The target is a thioesterase from bacteria, and the binder is a 93-residue miniprotein.

Target sequence: MTLSEEQREQIKTHAGRAFPFVERCGVETLEVDRGYCRMRMPLAPNHNHVGTMYAGALYTLAELPGGVIYMTSFDTSRFYPIVKDMQIRFRRPATTDIEVEVRISEEEVQRVQAEAEANGKCDFAWDTELKNSHGEVVATTRNLYQLRRIGQ
Starting binder sequence: SEPRFYINYEALINEKDFEIFREQMSYALGNLIFLAMNHPKIQELLKKLKAKVDKMDEKQFKRLVKALKRIYKRHGGKPYILEDDIKELIKAL

The two are predicted to dock like this:
């Protein structure tokens, strides 16, 4: 049920290189496991002209765990995910590197897969808090995904 | 049933620029390698294919696009790839 150290390292390396934009922003995958993802967006390459983090980088940090949790926790040979909706609220200026942490329970993983297998698709969702290096919340999100059966 | 992996054929087959296609295909294969993490034989085929794509020339590019189009049509325009499709792509190069 848990991932091997080699699998965790492979996923962490891949997550930062999944496509050109992610690679350019320099996002770091700090920790992954089944049902778990922690990532950090560096400020330096992603600041705006006033020195705070670009809102698009904050959005990216909040969204990326969806793909990582998919890779660690769902059967990738039977299902694929889409992003259905994403709501973000900006609470404070982001003046440091910013972190996100996401968990999904094993019960929820099994429920979503069972429903997607039976009905072709199933929605799943979580909230995130984007936190600065002082533990303060700079943004919050509501992420809505859908797991879909491949080849339907 | 046989493992299936998601792939966006249309993004790949509609790219006319060789260098951009090679980069896009390399990223797509990199993603497939990790999607196939629990299927070692498929993962090794994908690594072999990626190595060939990273070194391919323009003639190989044209053959690869034709093979991708053939596979996509064979699957009814559905965005998935099977082990035998990967072997077919390797042979096209």

Both the structures of the complexes and the verdicts on binding come from computation, with each variant judged by how its predicted interface scores; nothing here was measured.

The first variant carries the mutation A28V. A28 is in the binder's helix 2, the helix that also carries Y27 and N31, but its own small side chain has no lasting contact with the target. The variant scores above the baseline, so V28 is carried forward. V28 doesn't reach the target either, so the contacts don't explain the gain. Valine is bulkier and more hydrophobic than alanine, and one possibility is that it steadies the binder itself.

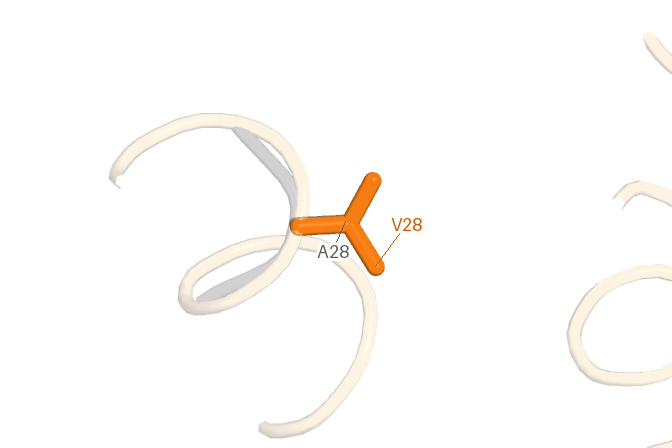
Close-up of A28V, with the old side chain in gray and the new one in orange; no target residue, which would be blue, is close enough to be drawn. Here and below, any dashes link polar atoms that lie close in one sampled model; only those that persist from model to model count as bonds in the text.

The next variant joins two mutations, Y6N/Y27F. Y6 is in a binder loop, where its ring rests on the target's Y80. Y27, in helix 2, lies against the target's R17, A18, F19 and P20 and hydrogen-bonds to E23. The pair scores level with the baseline, which stays as it was, with Y6 and Y27 in place. N6 still meets the target's Y80 and also touches I150. F27 keeps A18 and F19 but, having no hydroxyl, gives up the bond to E23. N31 also loses a hydrogen bond to the backbone of the target's A18. It seems that none of these losses is costly in this pairing, though a small cost from one mutation could be hidden by the other.

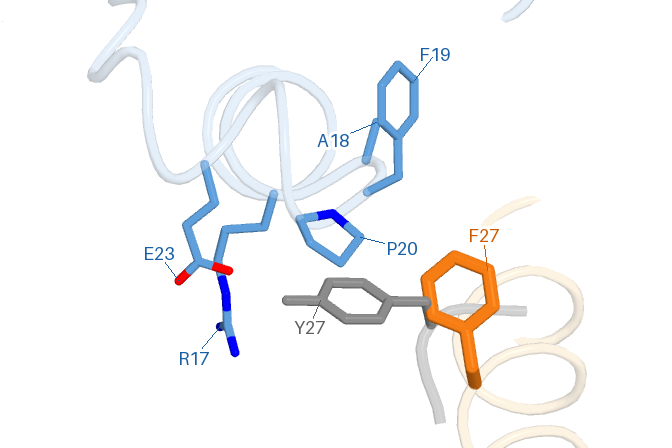
Close-up of Y27F with the target's R17, A18, F19, P20 and E23.

K69R changes a residue in the binder's helix 4, away from the interface. K69 has no lasting contact with the target. The variant scores about the same as the baseline, and K69 is kept. R69 finds no partner on the target either. Lysine and arginine are both long and positively charged, so a swap this mild, this far from the target, would be expected to change little.

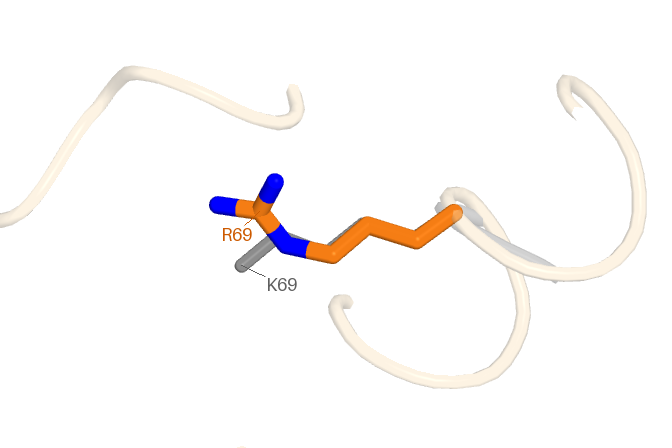
Close-up of K69R; no target residue is close enough to be drawn.

Q43K falls in helix 3 of the binder, where Q43 makes no lasting contact with the target. It replaces a neutral polar side chain with a positively charged one. The score is again on a par with the baseline, and Q43 stays. K43 does come near the target's Q10, but only grazes it, and so slight a contact probably adds little.

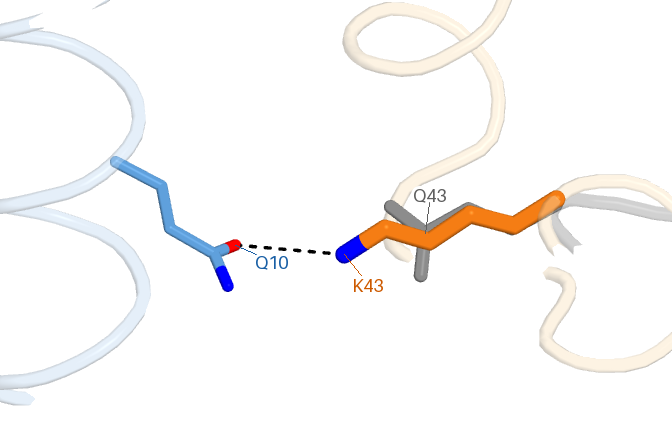
Close-up of Q43K with the target's Q10.

F5Q/F34Y alters two aromatic residues at once. F5, in a binder loop, covers the target's T76 and S77. F34, in helix 2, sits against Q10 and H14. One mutation swaps a ring for a polar amide; the other keeps the ring and adds a hydroxyl. The double mutant scores far below the baseline, and both phenylalanines stay. The prediction no longer settles on a way for the two proteins to dock, so there are no new contacts to compare. Each mutation adds polarity where a hydrophobic ring had met the target, which may be the trouble, but the pair can't show which one matters more.

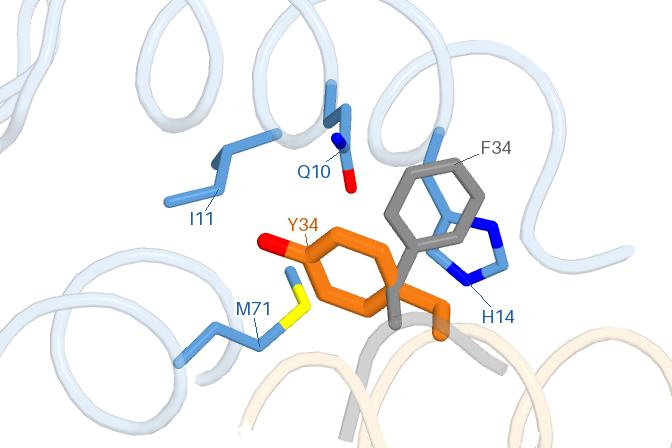
Close-up of F34Y with the target's Q10, I11, H14 and M71.

K78N shortens a side chain in the loop before the binder's Y80 and removes its positive charge. K78 brushes the target's G151 and Q152 near the end of the target chain. The variant scores much as the baseline does, and K78 remains. N78 loses even that light touch. The likely reading is that so weak a contact was contributing little.

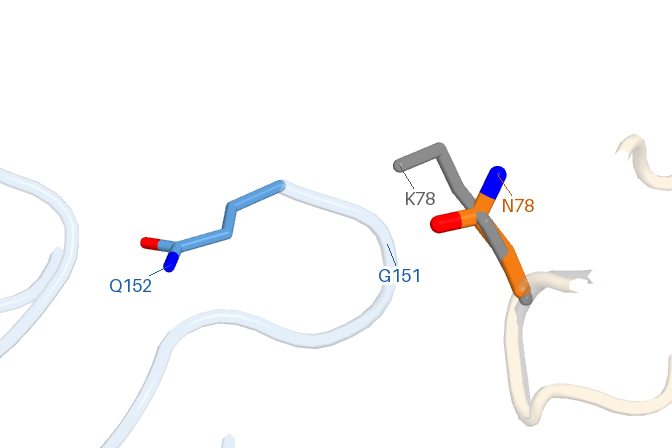
Close-up of K78N with the target's G151 and Q152.

Y6E/Y80L changes two binder tyrosines in separate loops. The binder's Y6 rests on the target's Y80, while the binder's own Y80 lies against the target's G151. One ring gives way to a negatively charged side chain, the other to a hydrophobic side chain without a ring. The variant scores far below the baseline, which keeps both tyrosines. Again no dependable docking emerges. Losing two aromatic contacts together is a plausible cause, but the variant can't divide the blame. Y6N, tried earlier alongside Y27F, did no visible harm, so a missing ring at position 6 is unlikely to be the whole story.

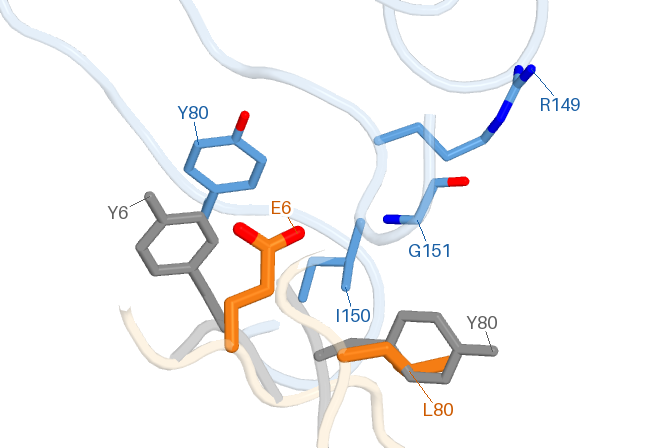
Close-up of Y6E/Y80L, laid onto the earlier design's pose, with the target's Y80, R149, I150 and G151.

K48E/P79D introduces two acidic residues. K48 is in helix 3 and P79 in the loop just before the binder's Y80; neither has a lasting contact with the target. The variant scores above the baseline, and both mutations are carried forward with V28. E48 still touches nothing on the target, D79 just reaches I150, and the unchanged Y6 now rests on I150 as well as on the target's Y80. That added contact may be part of the gain, but the two mutations were never separated, so neither can claim it.

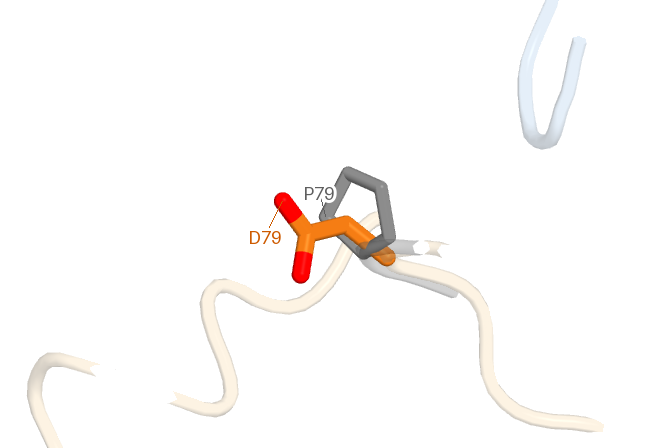
Close-up of P79D; no target residue is close enough to be drawn.

R4E reverses a charge in the binder's first loop. R4 forms a backbone-to-backbone hydrogen bond with the target's S77, and its side chain lies along I150. This single mutation scores far below the baseline, so R4 stays. The predicted docking becomes unreliable. Any residue has a backbone that could in principle bond to S77, so the harm more likely comes from replacing a long, positive side chain with a shorter, negative one.

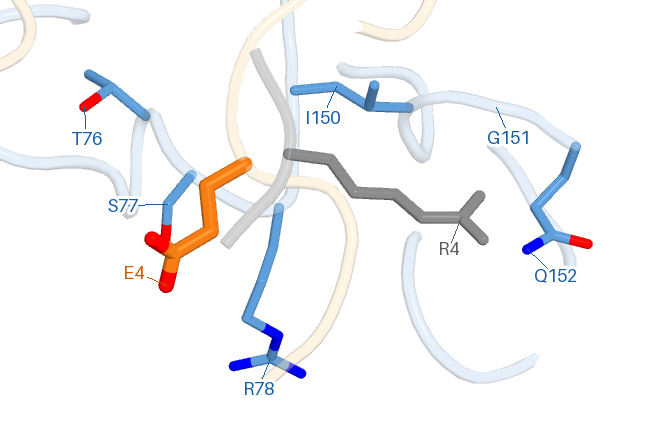
Close-up of R4E, laid onto the earlier design's pose, with the target's T76, S77, R78, I150, G151 and Q152.

K78H returns to the loop position where asparagine was tried. K78 now only skims the target's G151. The variant scores level with the baseline, and K78 is kept. H78 does gain something, a hydrogen bond from its side chain to the backbone of Q152. Like the loss of contact in K78N, this gain leaves the score unmoved, which suggests that position 78 has little influence.

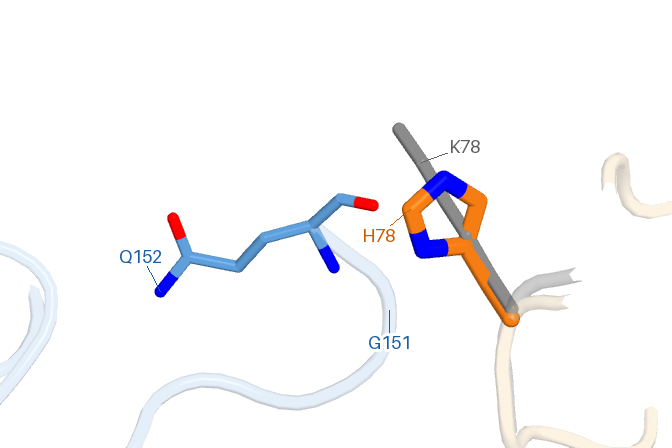
Close-up of K78H with the target's G151 and Q152.

Y6F removes just the hydroxyl from the binder's Y6, which by this stage rests on the target's Y80 and I150. The score is close to the baseline's, and Y6 stays. F6 keeps both contacts. The hydroxyl therefore appears dispensable here, as might be expected of a side chain that mainly lies against its neighbors.

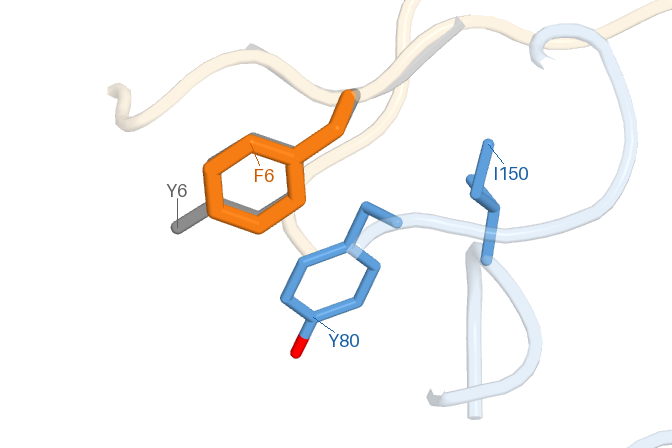
Close-up of Y6F with the target's Y80 and I150.

P3Q replaces a proline beside R4. P3 makes only slight contact with the target's S77, while glutamine is longer and can hydrogen-bond. The variant scores below the baseline, and P3 is retained. Yet Q3 does bond to S77 and rests against it, so the contacts alone would have suggested the opposite result. Proline is unusually rigid, and the loop may suffer from losing that stiffness.

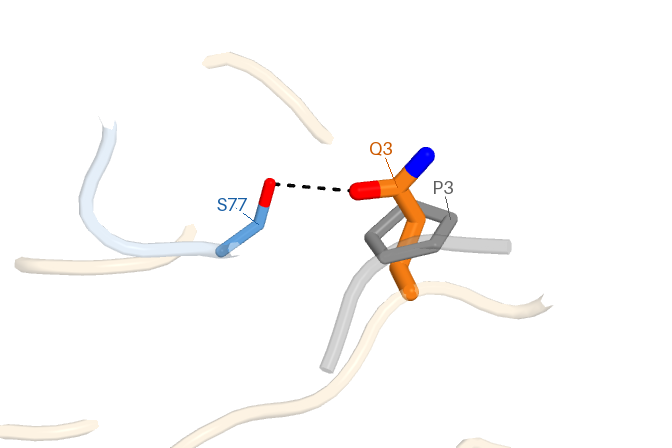
Close-up of P3Q with the target's S77.

N31L puts a hydrophobic side chain in the middle of helix 2. N31 hydrogen-bonds to the target's H14, lies against it, and bonds to the backbone of A18. The variant scores below the baseline, so N31 stays. L31 still rests on H14 but can't form either side-chain hydrogen bond. Nearby, Y27 loses its contact with P20 and its bond to E23, while H39 gains a bond to S77. The likeliest reason is that a polar side chain has been exchanged for one that can't satisfy polar partners.

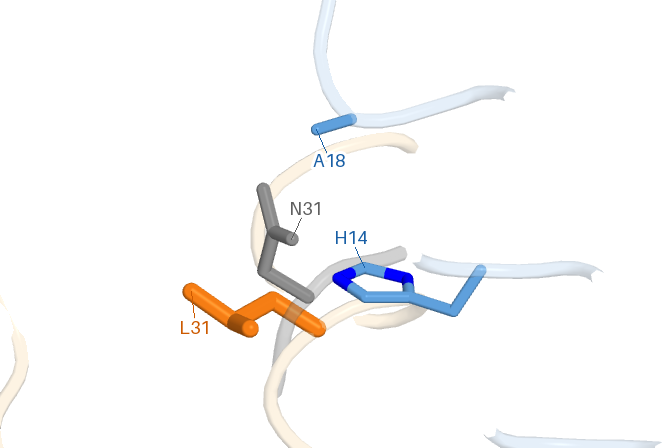
Close-up of N31L with the target's H14 and A18.

F34V trims a large aromatic side chain to a small, branched hydrophobic one. F34 sits against the target's Q10 and H14. The variant scores above the baseline, and V34 joins V28, E48 and D79. V34 keeps H14 but gives up Q10, and N31 loses its bond to the backbone of A18. Fewer contacts with a better score is not something the contacts explain; perhaps a compact hydrophobic side chain simply fits this spot more easily.

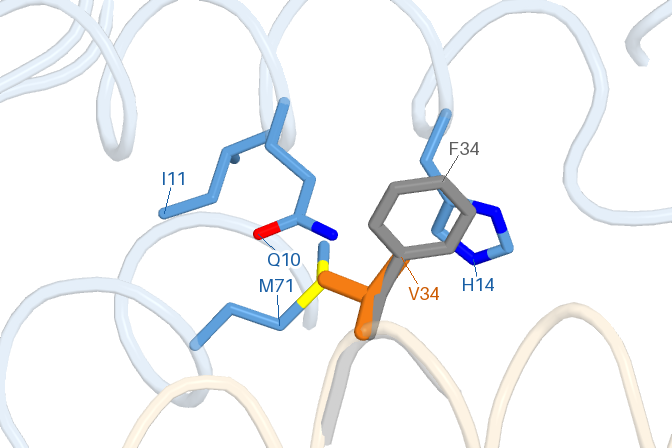
Close-up of F34V with the target's Q10, I11, H14 and M71.

Y27D returns to the tyrosine that lies on A18, F19 and P20 and bonds to E23. Aspartate is small, has no ring and carries a negative charge. The variant scores below the baseline, and Y27 is kept. D27 has no lasting contact with the target. Beside Y27F, which kept its ring and some of its contacts without visible cost, this suggests that the ring matters more than the hydroxyl.

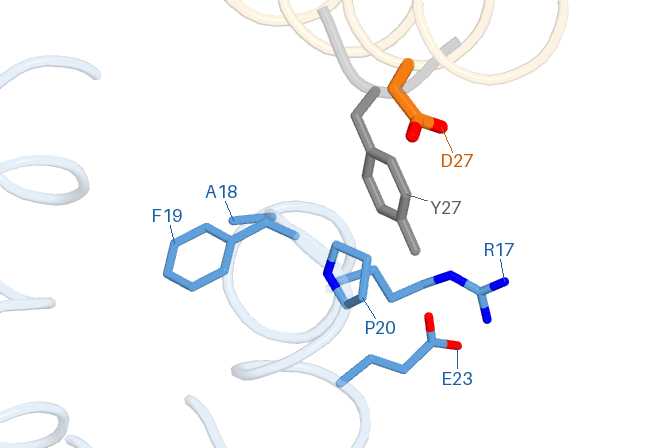
Close-up of Y27D with the target's R17, A18, F19, P20 and E23.

L35K places a charged side chain where L35 lies against the target's Y70 and T76, with its backbone hydrogen-bonded to T76. The variant scores about level with the baseline, and L35 stays. K35 keeps those contacts and adds M71. Elsewhere N31 regains its bond to the backbone of A18 and V34 touches M71, while R4 loses a bond to the backbone of I150. Lysine's long hydrocarbon stretch can probably stand in for leucine here.

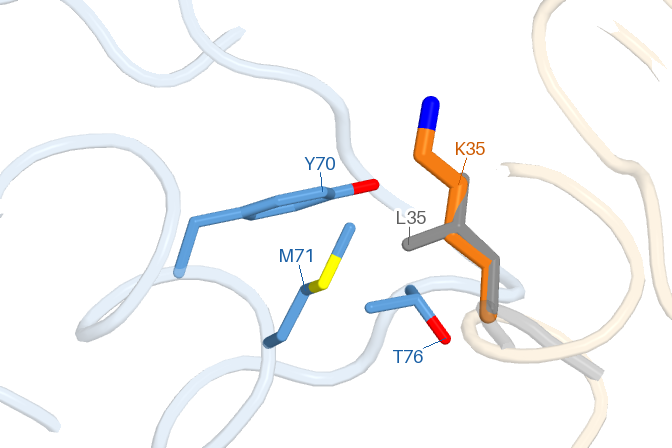
Close-up of L35K with the target's Y70, M71 and T76.

The best design overall therefore carries A28V, K48E, P79D and F34V, and it scores far above the starting binder, with a confidently predicted interface.

Final binder sequence: SEPRFYINYEALINEKDFEIFREQMSYVLGNLIVLAMNHPKIQELLKELKAKVDKMDEKQFKRLVKALKRIYKRHGGKDYILEDDIKELIKAL

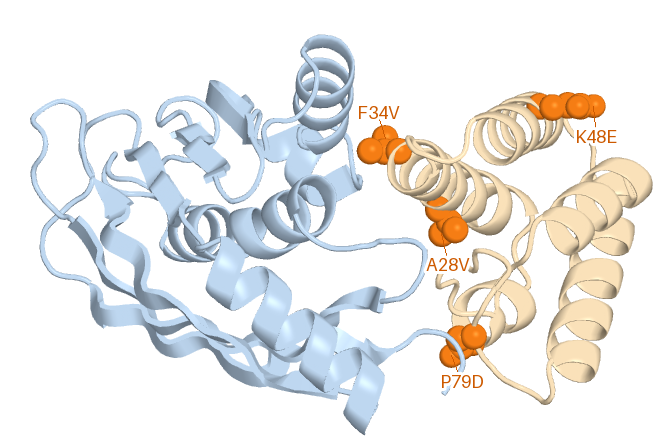
The whole final complex, with the target in pale blue, the binder in pale orange, and the side chains that differ from the start as orange spheres.

What the predictions favor for this target is a binder that holds it from two sides. On one side, the first loop meets S77, I150 and the target's Y80. Here they favor a long, positive side chain at position 4 and a proline at position 3. Position 6 tolerates tyrosine or phenylalanine, and asparagine was harmless alongside Y27F. Aromatic residues at 5 and 80 look worth keeping, though each was changed only as half of a damaging pair.

On the other side is helix 2. Position 27 wants an aromatic ring against A18 and F19, and position 31 a polar side chain that can bond to H14. Position 34 favors a compact hydrophobic residue, while 35 accepts leucine or lysine. M37 and N38, which meet Q7 and I11, were never varied, so their importance is untested.

The things to avoid are a negative charge at position 4 or 27 and a purely hydrophobic side chain at 31. It is also unwise to count contacts alone: P3Q gained a hydrogen bond and scored lower, while F34V gave up contacts and scored higher. Away from the interface, A28V helped, as did K48E/P79D together, for reasons the contacts leave largely open.